Fitting a minibinder to an F420-dependent oxidoreductase

The surface covered by the binder ran across several strands of the target and onto the loops and helices beside them, mixing nonpolar side chains with acidic and basic ones. The target was a TIGR03618 family F420-dependent PPOX class oxidoreductase from Actinomycetes, and the binder was a helical protein of 74 residues. Every structure and every verdict on binding came from computation, not measurement.

Target sequence: MIIVGIAALNQHKAHRDGHESRRHAWTPERNEYMSMREAELEAFLAQTLPTPLGVIATLRRDGSPHAIPVWFRWDSGVVRLWTTDARVWVRNLLRDPRVSFSVQTFDAPYPAVMIRGRATVATADDAATVEEARAIARRYVAPEDVESYVARWSDLRSIVTIVPDRIVSWSAGG

Starting binder sequence: MSKILKEIVKFYGLTLSPEDEAFYNKEFSKLVNPEFAGKLTPEELKHYEAALAAPAIDILLDKKEKKEEKEEKQ

Predicted complex (target, then binder):
Amino acid sequence: MIIVGIAALNQHKAHRDGHESRRHAWTPERNEYMSMREAELEAFLAQTLPTPLGVIATLRRDGSPHAIPVWFRWDSGVVRLWTTDARVWVRNLLRDPRVSFSVQTFDAPYPAVMIRGRATVATADDAATVEEARAIARRYVAPEDVESYVARWSDLRSIVTIVPDRIVSWSAGG
Amino acid sequence: MSKILKEIVKFYGLTLSPEDEAFYNKEFSKLVNPEFAGKLTPEELKHYEAALAAPAIDILLDKKEKKEEKEEKQ
């Protein structure tokens, strides 16, 4: 999957010029401010209470950037968003699927993940779409409100899936 | 007028058309279940309201973007 490829790339970049910093074993595993390993990335993107918002950047018809905060779920290598294809930012993706997506938290040491990739939009009035909406909403609303929240938004029947082709991450090493 | 919309109108000193006010009131009423919100502690309510910033901003900006699209086609 794309995450495995990105993690390998980060390790190769970290080892490429190993003679440049020898005081504390120059490797990705020992650098305090380095890319996240796969397990750390998964935990960061899956965290709740508090659950970070994501920011999705899309391209308008004239090529100018558009960015908006969204609820998201990280689903084994892809980002899932819940929406409707009537939204301008979703119509931007239907025209040009290139996307940038970022997640950060406000607690020290201020870790962040930035994902570049391509989005697809699936619109369907079926149980699978409703279950994904519930899975996303579950991250942000109390368990008791999930079903009613999704029901109040029954006209939001689109799931956006971002397939990463590059992930850049930053954390304090640990 | 929903609580969220009232706060926005007050903070920015906005004057909304009746059509815009009706639209935002309808959409923002879907964000919060009053019976559920009344069950939250103040700390829980703060986190719940912060999470709702994303769908609220999506609603606000989508309507503004659509108005800009109509003006560009004229």

The first step put tryptophan in place of Asp62, on binder helix 4, and the variant ranked far lower than the start. The aspartate had formed a salt bridge with target Arg87 and a hydrogen bond to the backbone of target Val88. A bulky, neutral ring was probably a poor substitute for the carboxylate, and the variant could not be placed reliably on the target.

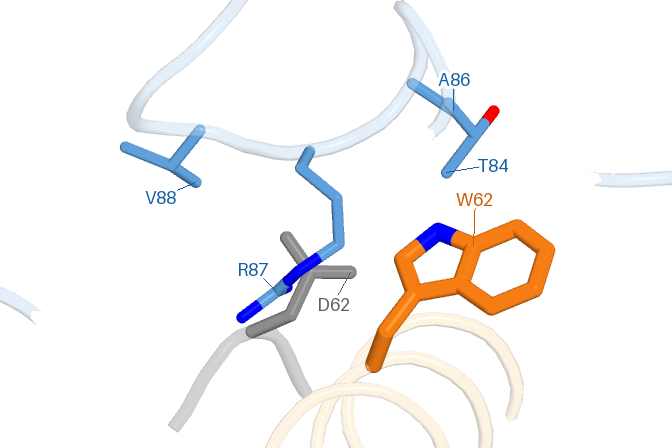
Tryptophan (orange) in place of Asp62 (gray), with target Thr84, Ala86, Arg87 and Val88 in blue. Here and below, any dashes link polar atoms that lie close in one sampled model; the text follows the consensus of the predictions, so the two can differ.

Arginine in place of Lys30, on helix 2, also ranked lower. The lysine had rested against target Trp153, with backbone hydrogen bonds to that residue and Arg152. The arginine lost these contacts and brought its positive charge near target Arg152, which suggested repulsion.

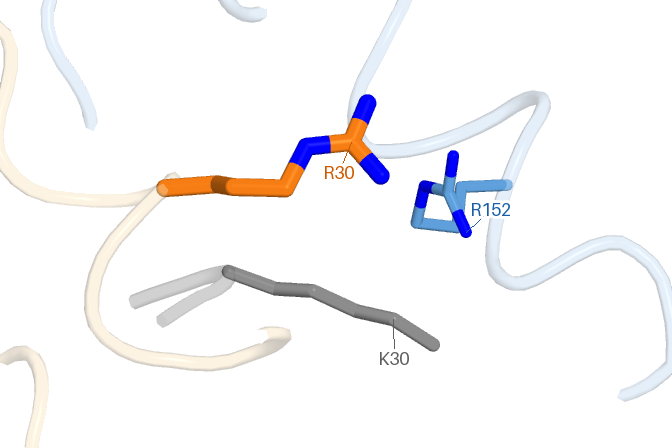
Arginine in place of Lys30 near target Arg152, with the old binder overlaid on the new pose.

With leucine in place of Ala54, on helix 4, the design ranked far lower. Both side chains touched target Leu53, Pro69 and Val70, but the binder shifted, perhaps to make room for the larger one. Binder Asp58 lost its contacts with target Ile68 and Trp89, while binder Asp20 gained a salt bridge to target Arg152 and binder Phe23 met target Tyr149 and Arg152.

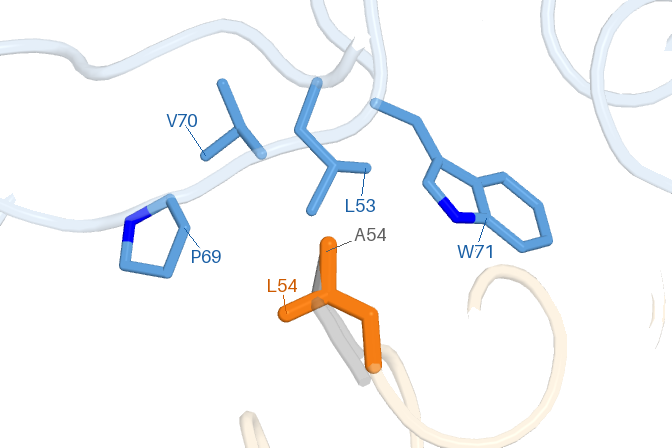
Leucine in place of Ala54, with target Leu53, Pro69, Val70 and Trp71.

Arginine in place of Ala50, on the same helix, ranked higher and became the running best. The alanine had only grazed target Leu53, and the arginine added just a light touch on target Phe106. The binder shifted and gained the same Asp20 and Phe23 contacts, this time keeping those of Asp58. The benefit may therefore have been indirect.

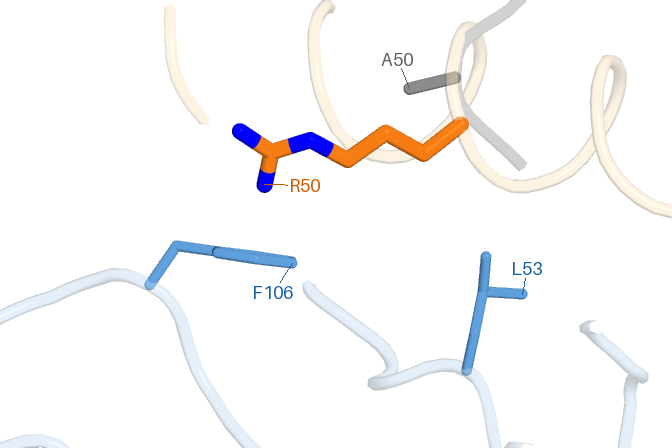
Arginine in place of Ala50, with target Leu53 and Phe106.

The next step combined leucine in place of Ala54 with histidine in place of Asp58, and ranked far lower than the running best. No dependable pose emerged. Asp58 had lain against target Ile68, paired with target Arg87 and hydrogen-bonded to target Trp89. Losing its charge plausibly hurt, but the leucine had been costly alone, so the histidine's share was unclear.

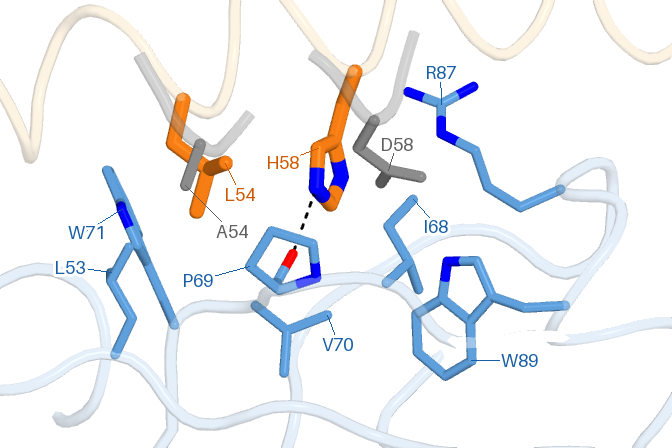
Leucine in place of Ala54 and histidine in place of Asp58, with target residues including Leu53, Ile68, Arg87 and Trp89.

Isoleucine in place of Glu44, together with tryptophan in place of Ala51, likewise ranked far lower. On helix 4, Glu44 had touched target Leu49, while Ala51 had sat against target Tyr140 and made a backbone hydrogen bond to target Trp71. The variant's position was uncertain. Tryptophan may have crowded this close approach, although neither edit was tried alone.

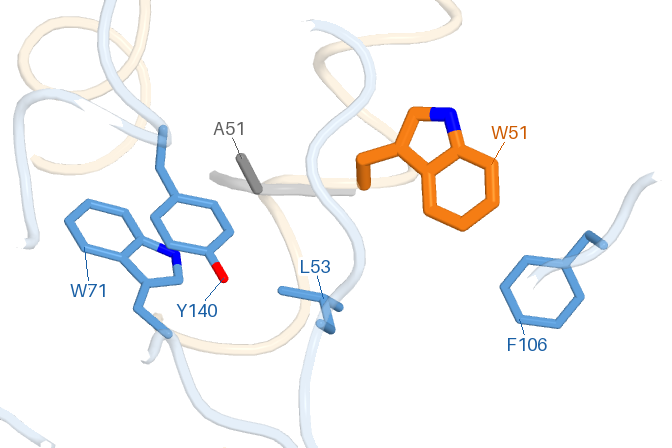
Tryptophan in place of Ala51, overlaid on the earlier pose, with target Leu53, Trp71, Phe106 and Tyr140.

A variant with isoleucine in place of Asp62 ranked far lower too. The isoleucine made no lasting contact, whereas the aspartate had engaged target Arg87 and Val88. Taken with the tryptophan result, this implied that the site preferred a small, acidic hydrogen-bond acceptor to a hydrophobic group.

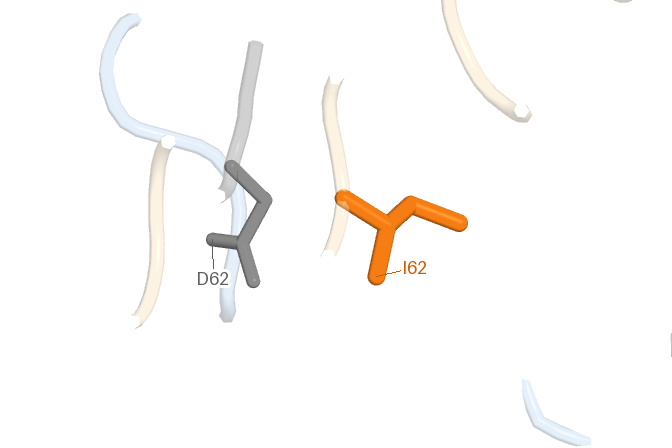
Isoleucine in place of Asp62, with the old binder overlaid on the new pose and no target residue near enough to draw.

Putting arginine in place of His47, on helix 4, moved the design lower in the ranking. The histidine had nestled among target Leu49, Pro50, Thr51 and Tyr140, hydrogen-bonding to the backbones of the latter two. Arginine kept only the Leu49 contact, perhaps being too long to form those bonds. The contacts of binder Asp20 and Phe23 also disappeared.

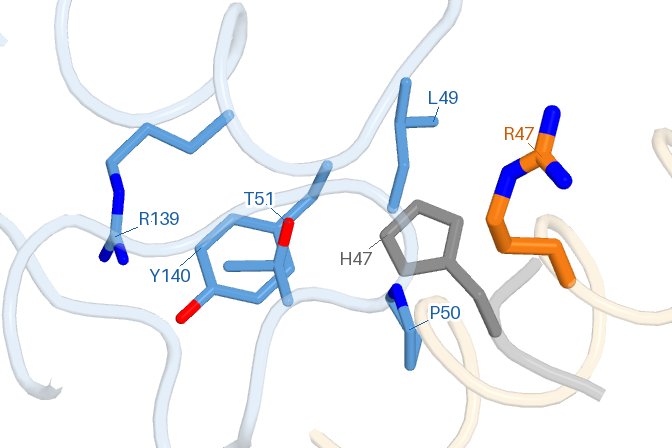
Arginine in place of His47, with target Leu49, Pro50, Thr51, Arg139 and Tyr140.

Threonine in place of Phe36, on helix 3, ranked lower. The ring had lain on target Ala142, whereas threonine touched target Glu144 and Asp145 and hydrogen-bonded to the latter. Binder Lys30 regained its backbone hydrogen bonds, but Asp20 and Phe23 again let go of the target, a loss that may have outweighed the gains.

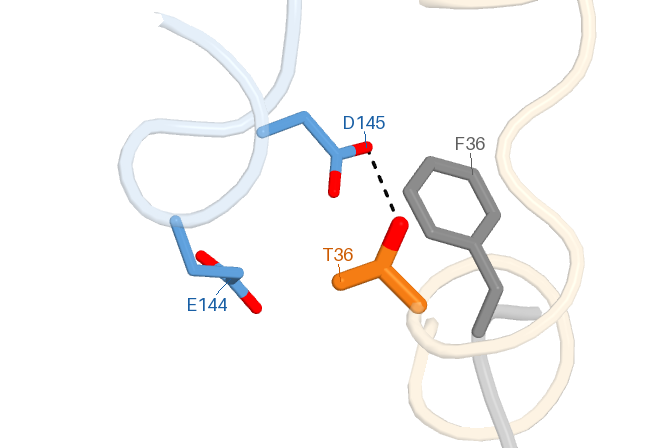
Threonine in place of Phe36 beside target Glu144 and Asp145, with the old binder overlaid on the new pose.

Leucine in place of Tyr24 and serine in place of His47 together ranked higher, and both joined Arg50 in the running best. On helix 2, Tyr24 had touched target Trp153, but the leucine found no regular partner. The short serine kept the contact with target Pro50 and the hydrogen bond to the Thr51 backbone, both of which arginine had lost. Binder Tyr12 reached target Pro69 and binder Leu31 reached target Tyr149. The Asp20 and Phe23 contacts vanished here too, so they were apparently not essential. Neither edit could be credited separately.

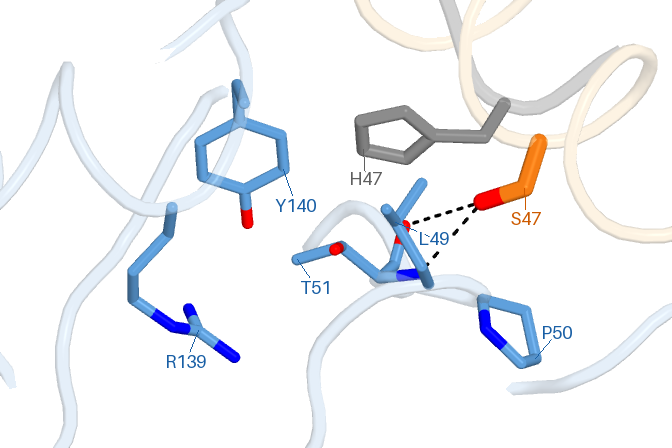
Serine in place of His47, with target Leu49, Pro50, Thr51, Arg139 and Tyr140.

Pairing leucine in place of Lys30 with lysine in place of Leu61 gave a design that ranked far lower. Lys30 had lain against target Arg152 despite their like charges, and Leu61, on helix 4, had covered target Ile68. Setting a charge against that nonpolar residue was a plausible cause, but with two edits and no trustworthy pose the question stayed open.

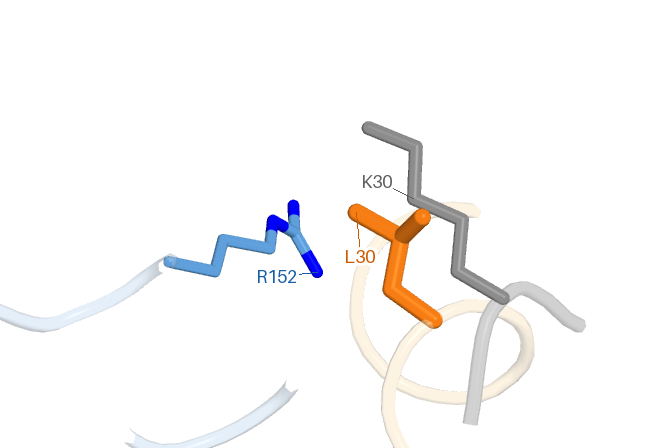
Leucine in place of Lys30 near target Arg152, with the variant overlaid on the earlier pose.

Glutamate in place of Lys66, on helix 4, left the ranking about level and was not kept. Both residues touched target Val88. A hydrogen bond to the backbone of target Ala86 gave way to a salt bridge with target Arg91, apparently an even trade.

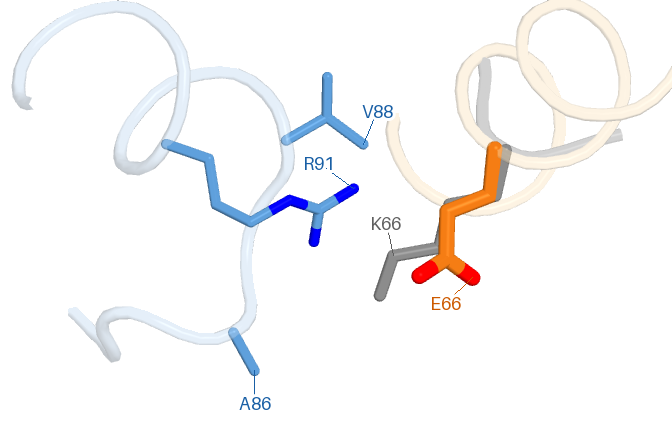
Glutamate in place of Lys66, with target Ala86, Val88 and Arg91.

The ranking was also little changed by arginine in place of Glu43, on helix 4, so the running best stood. The glutamate had sat near the like charge of target Asp107, while the arginine formed a salt bridge with it and touched target Pro50. The contacts did not explain why better charge pairing brought no gain.

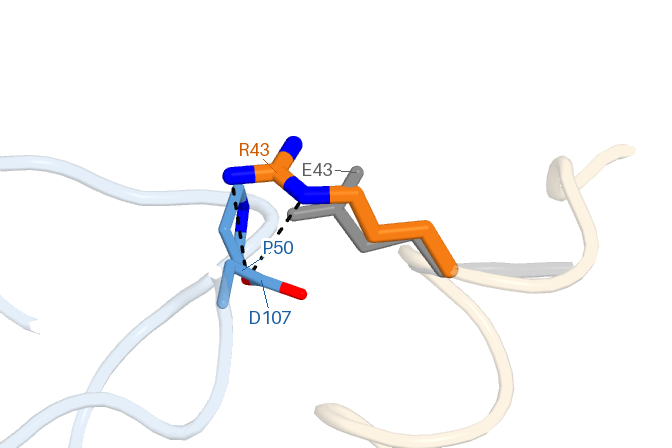
Arginine in place of Glu43, with target Pro50 and Asp107.

With arginine in place of Glu27 and histidine in place of Asn33, the binder ranked far lower. On helix 2, Glu27 had formed a salt bridge with target Arg152; the arginine instead bonded to that residue's backbone, touched target Trp153 and paired with target Asp155. Asn33, in a binder loop, had touched target Ala142 and hydrogen-bonded to target Glu144 and Asp145, but histidine merely brushed Asp145. Either set of lost polar contacts could have contributed.

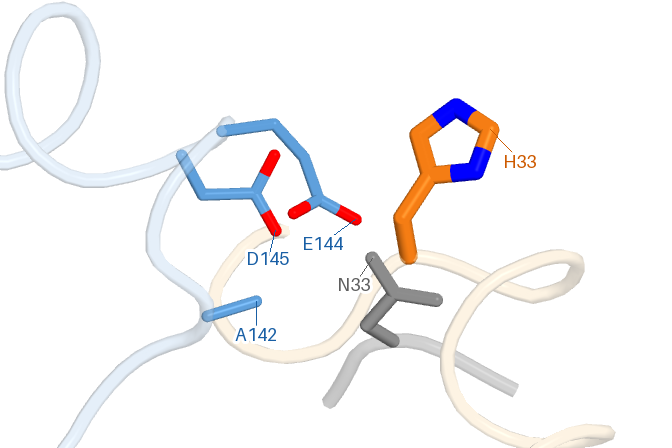
Histidine in place of Asn33, with target Ala142, Glu144 and Asp145.

Threonine in place of Phe36 was then tried again, and this time it ranked higher and was kept. Ring contacts with target Ala142 and Pro143 gave way to a hydrogen bond with target Asp145. On helix 1, binder Ile8 and Tyr12 reached target Phe106, and Tyr12 also met target Val55. The charge of binder Lys30 no longer lay near target Arg152, though binder Asn33 lost its hold on target Ala142 and Glu144. This background had no Asp20 or Phe23 contacts to lose, which may explain why the same edit fared differently.

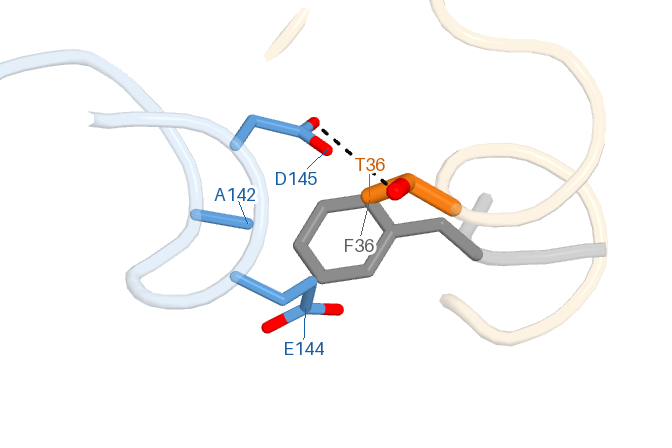
Threonine in place of Phe36 with target Ala142, Glu144 and Asp145, the old binder overlaid on the new pose.

The best design overall thus carried Leu24, Thr36, Ser47 and Arg50. It ranked far higher than the start, and its interface was predicted with confidence.

Final binder sequence: MSKILKEIVKFYGLTLSPEDEAFLNKEFSKLVNPETAGKLTPEELKSYERALAAPAIDILLDKKEKKEEKEEKQ

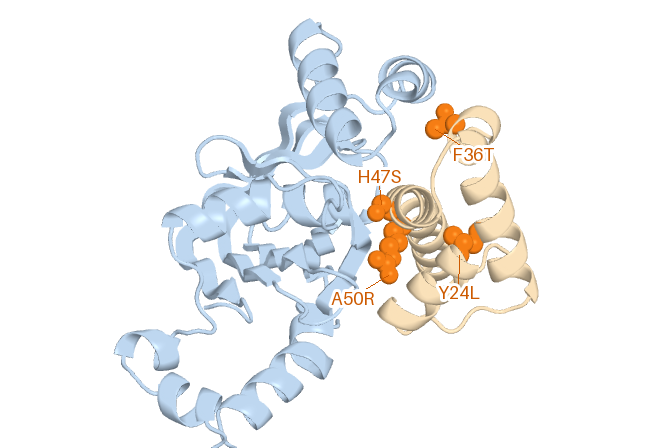
The whole final complex, with the target pale blue, the binder pale orange and side chains that differ from the start as orange spheres.

The predictions favored an interface carried by binder helix 4. Small residues suited positions 51 and 54, close against target Trp71, Tyr140 and the nearby strands, and nonpolar Leu52, Pro55, Ile57 and Leu61 covered target Trp71, Pro69 and Ile68. Aspartates were favored at binder positions 58 and 62, facing target Arg87, while binder Glu65 and Glu69 paired with target Arg60 and Arg91. Arginine was preferred at binder position 50, where it ultimately lay on target Phe106 and paired with Asp107, and position 47 suited a compact polar residue able to bond to the target backbone.

Around that helix, the predictions favored a design with binder Ile8, Phe11 and Tyr12 on target Phe106, binder Leu31 on target Trp153, and binder Asn33 and Thr36 hydrogen-bonded to target Asp145, although the threonine helped only with Leu24 and Ser47 present. They disfavored added bulk at binder position 54, hydrophobic residues at 62, and arginine at 30 or 47. Less certainly, since the edits came in pairs, they also argued against a large ring at 51, loss of the acid at 58 and a charge at 61.